Engineer: The target is a DUF4304 domain-containing protein from a Myxococcales bacterium.

Target sequence: MPAPQAQDHHPDQILDFLAKRGFDGLRARKRGTAVIVESGPHSEPLNHFRVRRDTVHLWRLDFADHRGRWESTLFRGQLDALLEIVVSQFPWTISNPERI

Starting antibody Fv: VH: DVQLQESGPSLVKPSQTLSLTCSVTGDSVSRHLWSWIRKFPGNRLEYMGYVNSSGKTAYNPSLKSRISITRDTSKNQYYLDLNSVTTEDTATYYCANFRNSYWGQGTLVTVSA VL: DIVLTQSPATLSVTPGNSVSLSCRASQSVSSVLHWYQQKSHESPRLLIKYASALESGIPSRFRGRGRGTRFRLSINSVETEDFGMYFCQQSRENPDTFGGGTKLEIK

Computed backbone of the complex, before any changes:
């Protein structure tokens, strides 16, 4: 079965989660089954991570490498659980220096 | 499942500090957001503030000089202190977690001489 | 502070009919707006998060839509258990704010 598309509310849900935990200055956008979290000027965006739907209820987590390519992790779970992993275990991936 | 329960006095005199405890089971107060919300007579709801997973707080500016939200991770509790209360602080007080998916039962606090 | 204005203040409906409740924000809240139901002597119950996402355990007759400053909650085929107060809440900017509520009552 193909993975479901990301929905219109997912970017704001992700940004709200992150902002409430002190990670602001970020943008989120849908792309197919994924939501990409980025920062910086729109002309030169810096990708941080993405979450992509696997099933109706489950997501997967990928981090951007230094070249902007996606590196898959083994994390799979509900959206808020994956976001909690990012903020608690990998905060440096979204701690943009200009957002300090 | 996550459960929240408010406790504290139901009657507080004007000028005193209103102090409430929220006891949490099924999750840790060291994670997520933990909020206080109150409902005045006449069905008006007011968001008071929260404490986040790093222990930082955000308060409603209308309460900023009077409000303190703290937590005790060893007891899995978080607290509301509201200083210098007046009769206008009479309300039902609720504790709630992230995005208010889980609410306590609410506790009515009356401020009266 | 972002002001949320709910209308109508009271909505009388015969069970089985459908209704739509309005929430208007004084400035854009993007989609960071949530809907709650509160019955007498109960705590608020989250129905819809982020304008359109149905909370787990909430019947599919509840639907939310909107973005920016205009939001609606629809209830298809109202059931007797649906009567009570409905509040919208924005969490886009501190302080979070609530609308004044819409009372849904039996006609």

Analyst: All structures and binding effects discussed here are computed, not measured.

Engineer: Number each chain sequentially, with H: for heavy, L: for light and no prefix for the target. What does phenylalanine in place of L:Tyr50, in CDR-L2, do?

Analyst: Predicted affinity increases, making this mutant the incumbent. The ring still lies against His9, Gln13 and Asp16, but loses its Asp12 contact and hydrogen bond to Asp16. L:Val32 also leaves Asp16. H:Arg99 gains a salt bridge to Asp16 and a hydrogen bond to the Gln13 backbone, so removing the hydroxyl may free Asp16 for a charged partner.

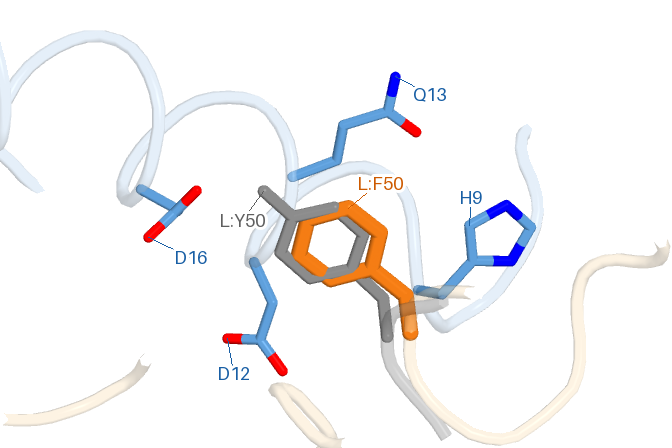
Phenylalanine in place of L:Tyr50 near His9, Asp12, Gln13 and Asp16, with the old side chain gray, the new orange and target residues blue. Throughout, dashed lines are the polar contacts of just the one model drawn; the text follows the consensus of the predictions, so the two can differ.

Engineer: And lysine in place of L:Ser31, in CDR-L1?

Analyst: The predicted effect is strongly negative. Serine hydrogen-bonds to Asp12 through its backbone and side chain, whereas the lysine mutant cannot be placed reliably. A positive charge near this acidic residue is apparently not enough.

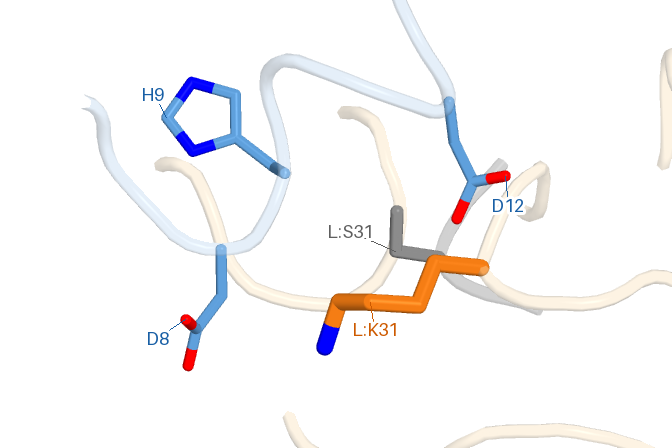
Lysine in place of L:Ser31, with Asp8, His9 and Asp12.

Engineer: What about phenylalanine in place of H:Leu33, in CDR-H1?

Analyst: It is expected to reduce affinity sharply. Leucine rests against Lys20 and Arg21, and phenylalanine yields no dependable binding arrangement. The ring may be too bulky here.

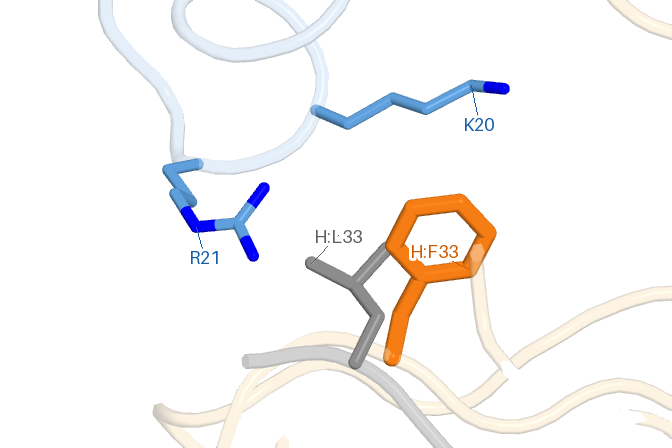
Phenylalanine in place of H:Leu33, beside Lys20 and Arg21.

Engineer: Take asparagine in place of H:His32, with methionine in place of L:Ser31.

Analyst: The modelled interface improves, and both mutations join the incumbent. Histidine leans on Glu84, while asparagine only grazes Glu84 and Arg21. Methionine gives up serine's side-chain hydrogen bond to Asp12, keeps the backbone one, and lies against Asp8 and His9. L:Arg67, in the framework, moves its salt bridge from Asp12 to Asp8. The added packing may help, but this pair does not separate the contributions.

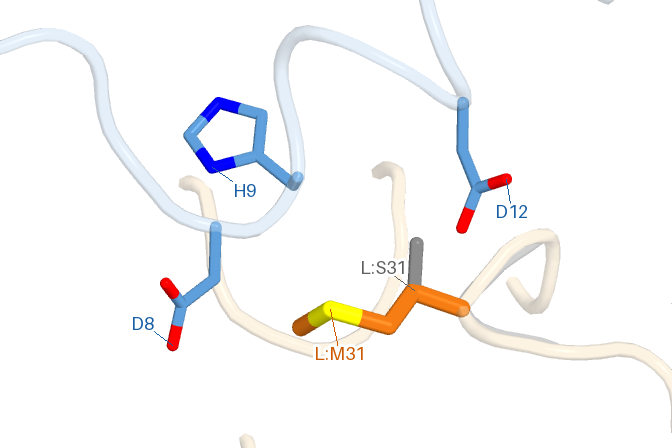
Methionine in place of L:Ser31, with Asp8, His9 and Asp12.

Engineer: How about lysine in place of H:Asn52, in CDR-H2, plus arginine in place of L:Met31?

Analyst: The pair is computed to be unfavorable. Lysine trades a hydrogen bond to the Lys20 backbone for a salt bridge with Glu98. Arginine bridges to Asp12 and touches Asp8, but lacks methionine's His9 packing and backbone hydrogen bond. H:Leu33 gains contact with Arg21, while H:Tyr50 loses Lys20, L:Val32 loses Asp12 and L:Arg67 loses Asp8. The new charge pairs seem not to repay those losses.

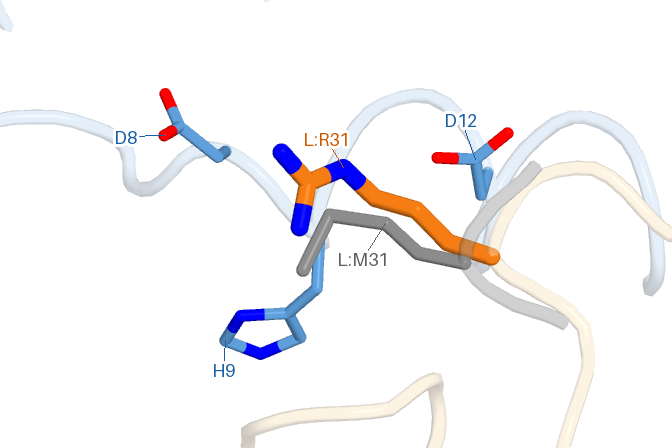
Arginine in place of L:Met31, near Asp8, His9 and Asp12.

Engineer: Suppose we have histidine in place of H:Asn32 and phenylalanine in place of H:Leu33.

Analyst: Predicted affinity decreases steeply. The incumbent's leucine sits against Lys20 and its asparagine skims Arg21 and Glu84, but the mutant's position is uncertain. Phenylalanine already fares poorly beside H:His32 in the earlier mutant, so crowding is again plausible.

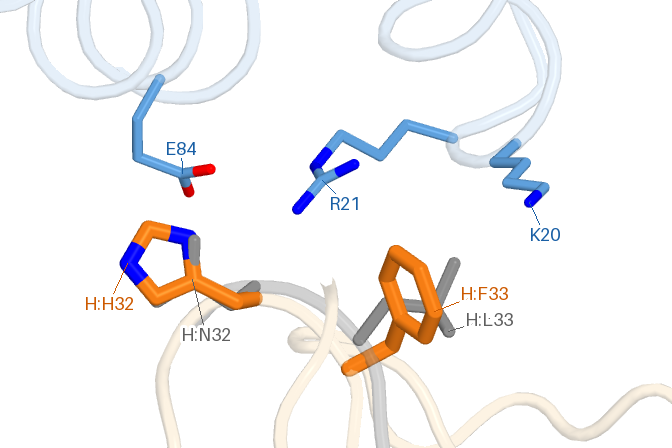
Histidine in place of H:Asn32 and phenylalanine in place of H:Leu33, with Lys20, Arg21 and Glu84.

Engineer: What happens with glutamate in place of L:Ser52, in CDR-L2?

Analyst: The modelled interface deteriorates badly. Serine only brushes His9, and glutamate leaves no trustworthy complex to inspect. So small a starting contact does not explain the drop.

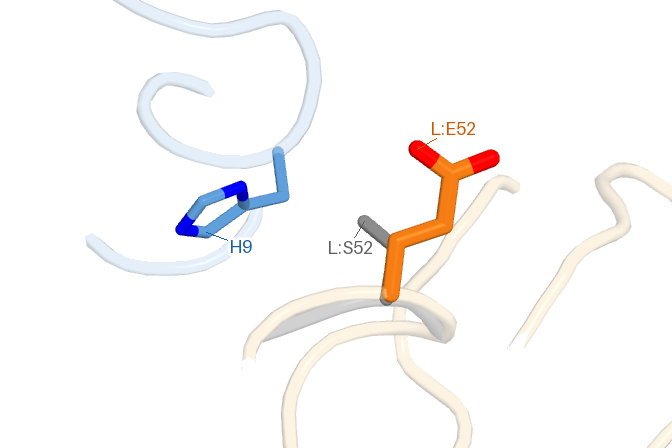
Glutamate in place of L:Ser52, overlaid on the incumbent's pose near His9.

Engineer: And glycine in place of H:Ser53, with leucine in place of H:Phe98?

Analyst: That is computed to be highly unfavorable, with no settled placement. The serine, in CDR-H2, hardly meets Arg21, while the phenylalanine, in CDR-H3, nestles against Phe17 and Arg21. Losing the ring could remove useful packing, though glycine might also loosen its loop.

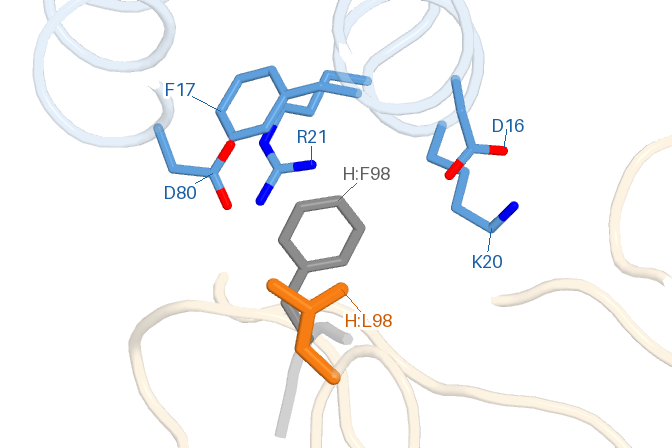
Leucine in place of H:Phe98, with Asp16, Phe17, Lys20, Arg21 and Asp80.

Engineer: Consider aspartate in place of H:Asn32 and serine in place of L:Phe50.

Analyst: Their predicted effect is severely negative, and the binding geometry is unresolved. In the incumbent, L:Phe50 spans His9, Asp12, Gln13 and Asp16, a helical surface that serine is probably too small to cover. Aspartate could also put like charge near Glu84, so either mutation may contribute.

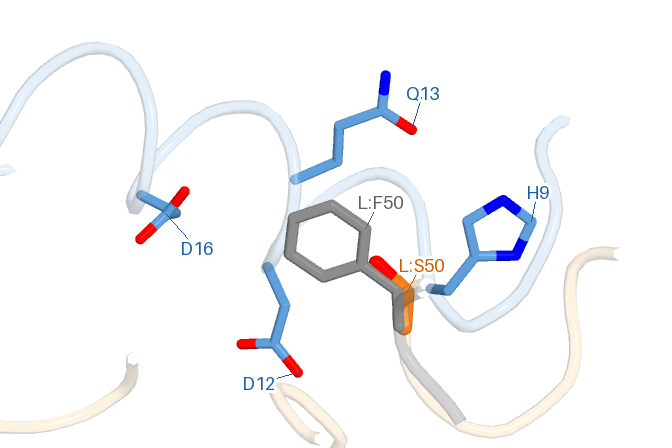
Serine in place of L:Phe50, overlaid on the incumbent's pose by His9, Asp12, Gln13 and Asp16.

Engineer: What if glutamine in place of H:Leu33 accompanies serine in place of L:Phe50?

Analyst: Predicted affinity decreases greatly, again without a credible complex. Glutamine puts a polar group where leucine meets Lys20. The missing ring is common to this mutant and the previous one, which makes it a suspect without isolating it.

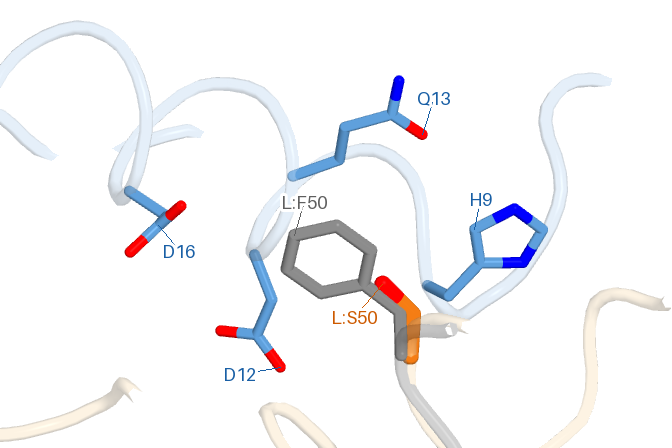
Serine in place of L:Phe50, superimposed on the incumbent's pose with His9, Asp12, Gln13 and Asp16.

Engineer: How does valine in place of H:Leu33 fare with glutamate in place of L:Ser52?

Analyst: Together they are expected to enhance affinity, and both enter the incumbent. Glutamate now lies against His9 and hydrogen-bonds to its backbone and side chain. Valine only skims Lys20 and Arg21, while H:Asn32 gains a hydrogen bond to Arg21 and H:Phe98 reaches Lys20. Since glutamate alone is unfavorable, the smaller valine may let the antibody settle where glutamate fits. Valine's effect alone is unknown.

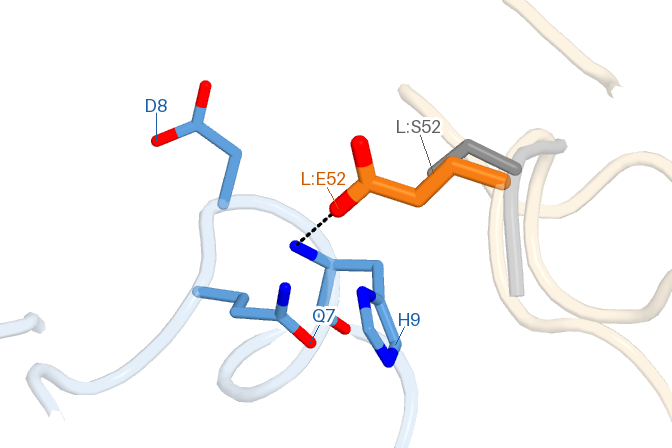
Glutamate in place of L:Ser52, with Gln7, Asp8 and His9.

Engineer: What about lysine in place of H:Arg99, in CDR-H3?

Analyst: The modelled interface deteriorates substantially. Lysine keeps the salt bridge to Asp80 but loses the one to Asp16 and the hydrogen bond to the Gln13 backbone. H:Phe98 also slips off Arg21. Arginine's broad guanidinium can probably engage several partners in a way lysine's amine cannot.

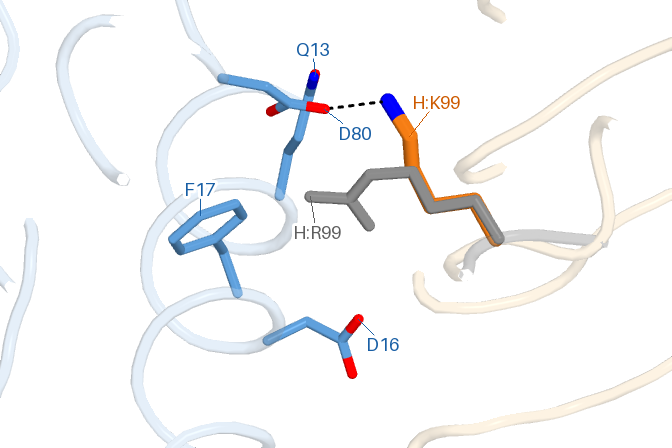
Lysine in place of H:Arg99, among Gln13, Asp16, Phe17 and Asp80.

Engineer: And valine in place of L:Ser30, plus glutamine in place of L:Phe50?

Analyst: The predicted effect is strongly negative, with no convincing placement. Valine lacks the hydroxyl that serine offers Asp12, and glutamine lacks the flat face covering His9 and the nearby helix. Either loss could be responsible.

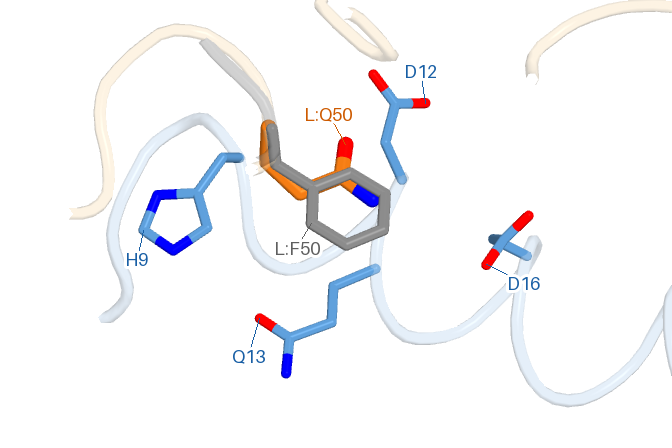
Glutamine in place of L:Phe50, overlaid on the incumbent's pose near His9, Asp12, Gln13 and Asp16.

Engineer: Take leucine in place of H:Arg99 and leucine in place of L:Ser91.

Analyst: These are expected to reduce affinity greatly, and no reliable arrangement emerges. Leucine cannot supply arginine's polar bonds to Gln13, Asp16 and Asp80. The serine, in CDR-L3, only grazes Asp16 and Lys20, though extra bulk there may also interfere.

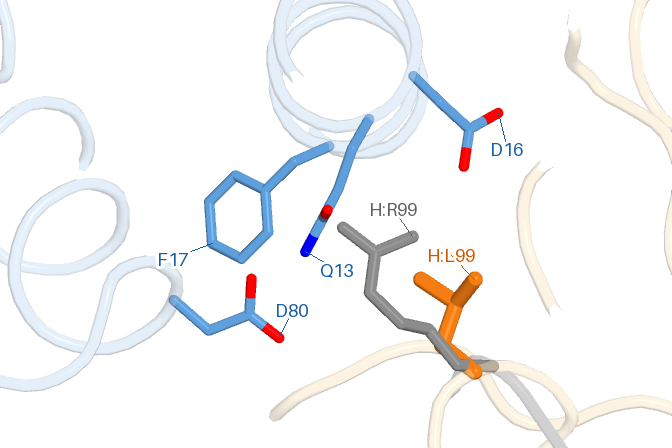
Leucine in place of H:Arg99, with Gln13, Asp16, Phe17 and Asp80.

Engineer: What does asparagine in place of L:Met31 do?

Analyst: It is computed to be very unfavorable, leaving the antibody's position in doubt. The shorter, polar side chain may not reproduce methionine's packing against Asp8 and His9. Serine is also short and polar yet keeps a defined complex, so that explanation is incomplete.

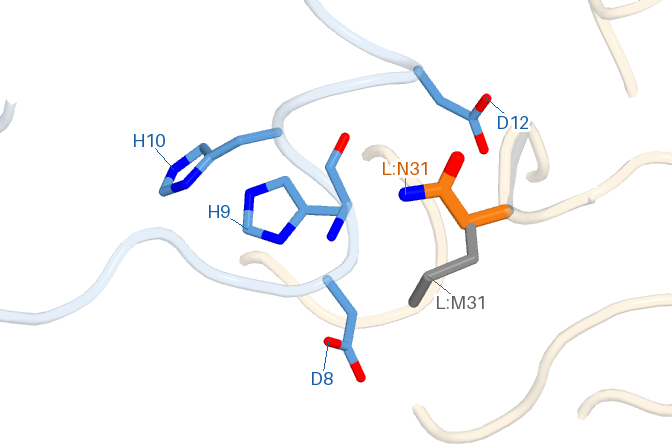
Asparagine in place of L:Met31, overlaid on the incumbent's pose with Asp8, His9, His10 and Asp12.

Engineer: And serine in place of L:Met31, with tyrosine in place of L:Phe50?

Analyst: Predicted affinity decreases sharply. The restored hydroxyls hydrogen-bond to Asp12 and Asp16 respectively, and H:Val33 gains packing on Arg21. However, position 31 loses Asp8, the ring loses Asp12, and L:Arg67 switches back from Asp8 to Asp12. H:Arg99 and L:Glu52 lose their hydrogen bonds to the Gln13 and His9 backbones. The hydroxyls appear to gain local bonds at their neighbors' expense.

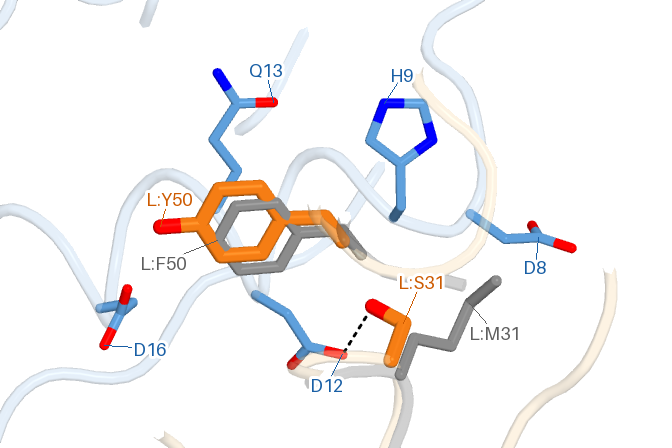
Tyrosine in place of L:Phe50 and serine in place of L:Met31, with Asp8, His9, Asp12, Gln13 and Asp16.

Engineer: Which design is best overall?

Analyst: The incumbent carrying H:Asn32, H:Val33, L:Met31, L:Phe50 and L:Glu52. Its predicted affinity is far above the starting design's, with moderate confidence in the modelled interface.

Its sequence: VH: DVQLQESGPSLVKPSQTLSLTCSVTGDSVSRNVWSWIRKFPGNRLEYMGYVNSSGKTAYNPSLKSRISITRDTSKNQYYLDLNSVTTEDTATYYCANFRNSYWGQGTLVTVSA VL: DIVLTQSPATLSVTPGNSVSLSCRASQSVSMVLHWYQQKSHESPRLLIKFAEALESGIPSRFRGRGRGTRFRLSINSVETEDFGMYFCQQSRENPDTFGGGTKLEIK

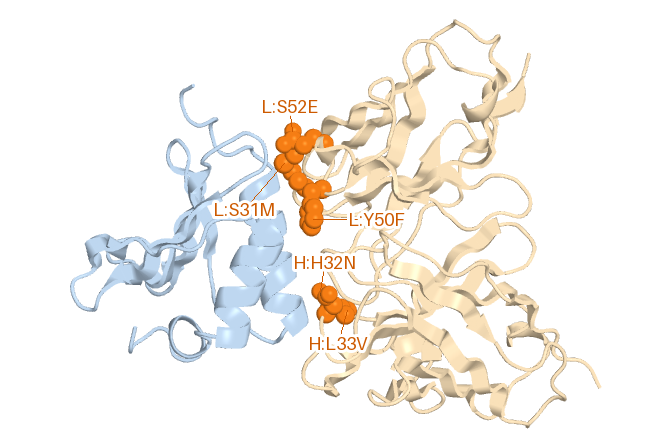
The final complex, with the target pale blue, the binder pale orange and side chains that differ from the start as orange spheres.

Engineer: What does this target want from a binder?

Analyst: The predictions favor arginine at H:99, linking Gln13, Asp16 and Asp80, and phenylalanine at L:50, covering the helix from His9 to Asp16. They favor methionine at L:31 against Asp8 and His9, and glutamate at L:52 for His9 when paired with the small valine at H:33.

The best model also keeps the H:Phe98 ring against Phe17, Lys20 and Arg21, and H:Tyr50 against Lys20. Small polar side chains supply hydrogen bonds: H:Asn32 to Arg21, H:Asn52 to the Lys20 backbone and L:Ser30 to Asp12. These preferences are less certain because none is varied alone.

The predictions argue against phenylalanine at H:33, lysine at H:99, and lysine or asparagine at L:31. With weaker evidence from paired mutations, they also disfavor giving up the ring at L:50 or H:98, or adding a salt bridge at the cost of existing packing and backbone bonds.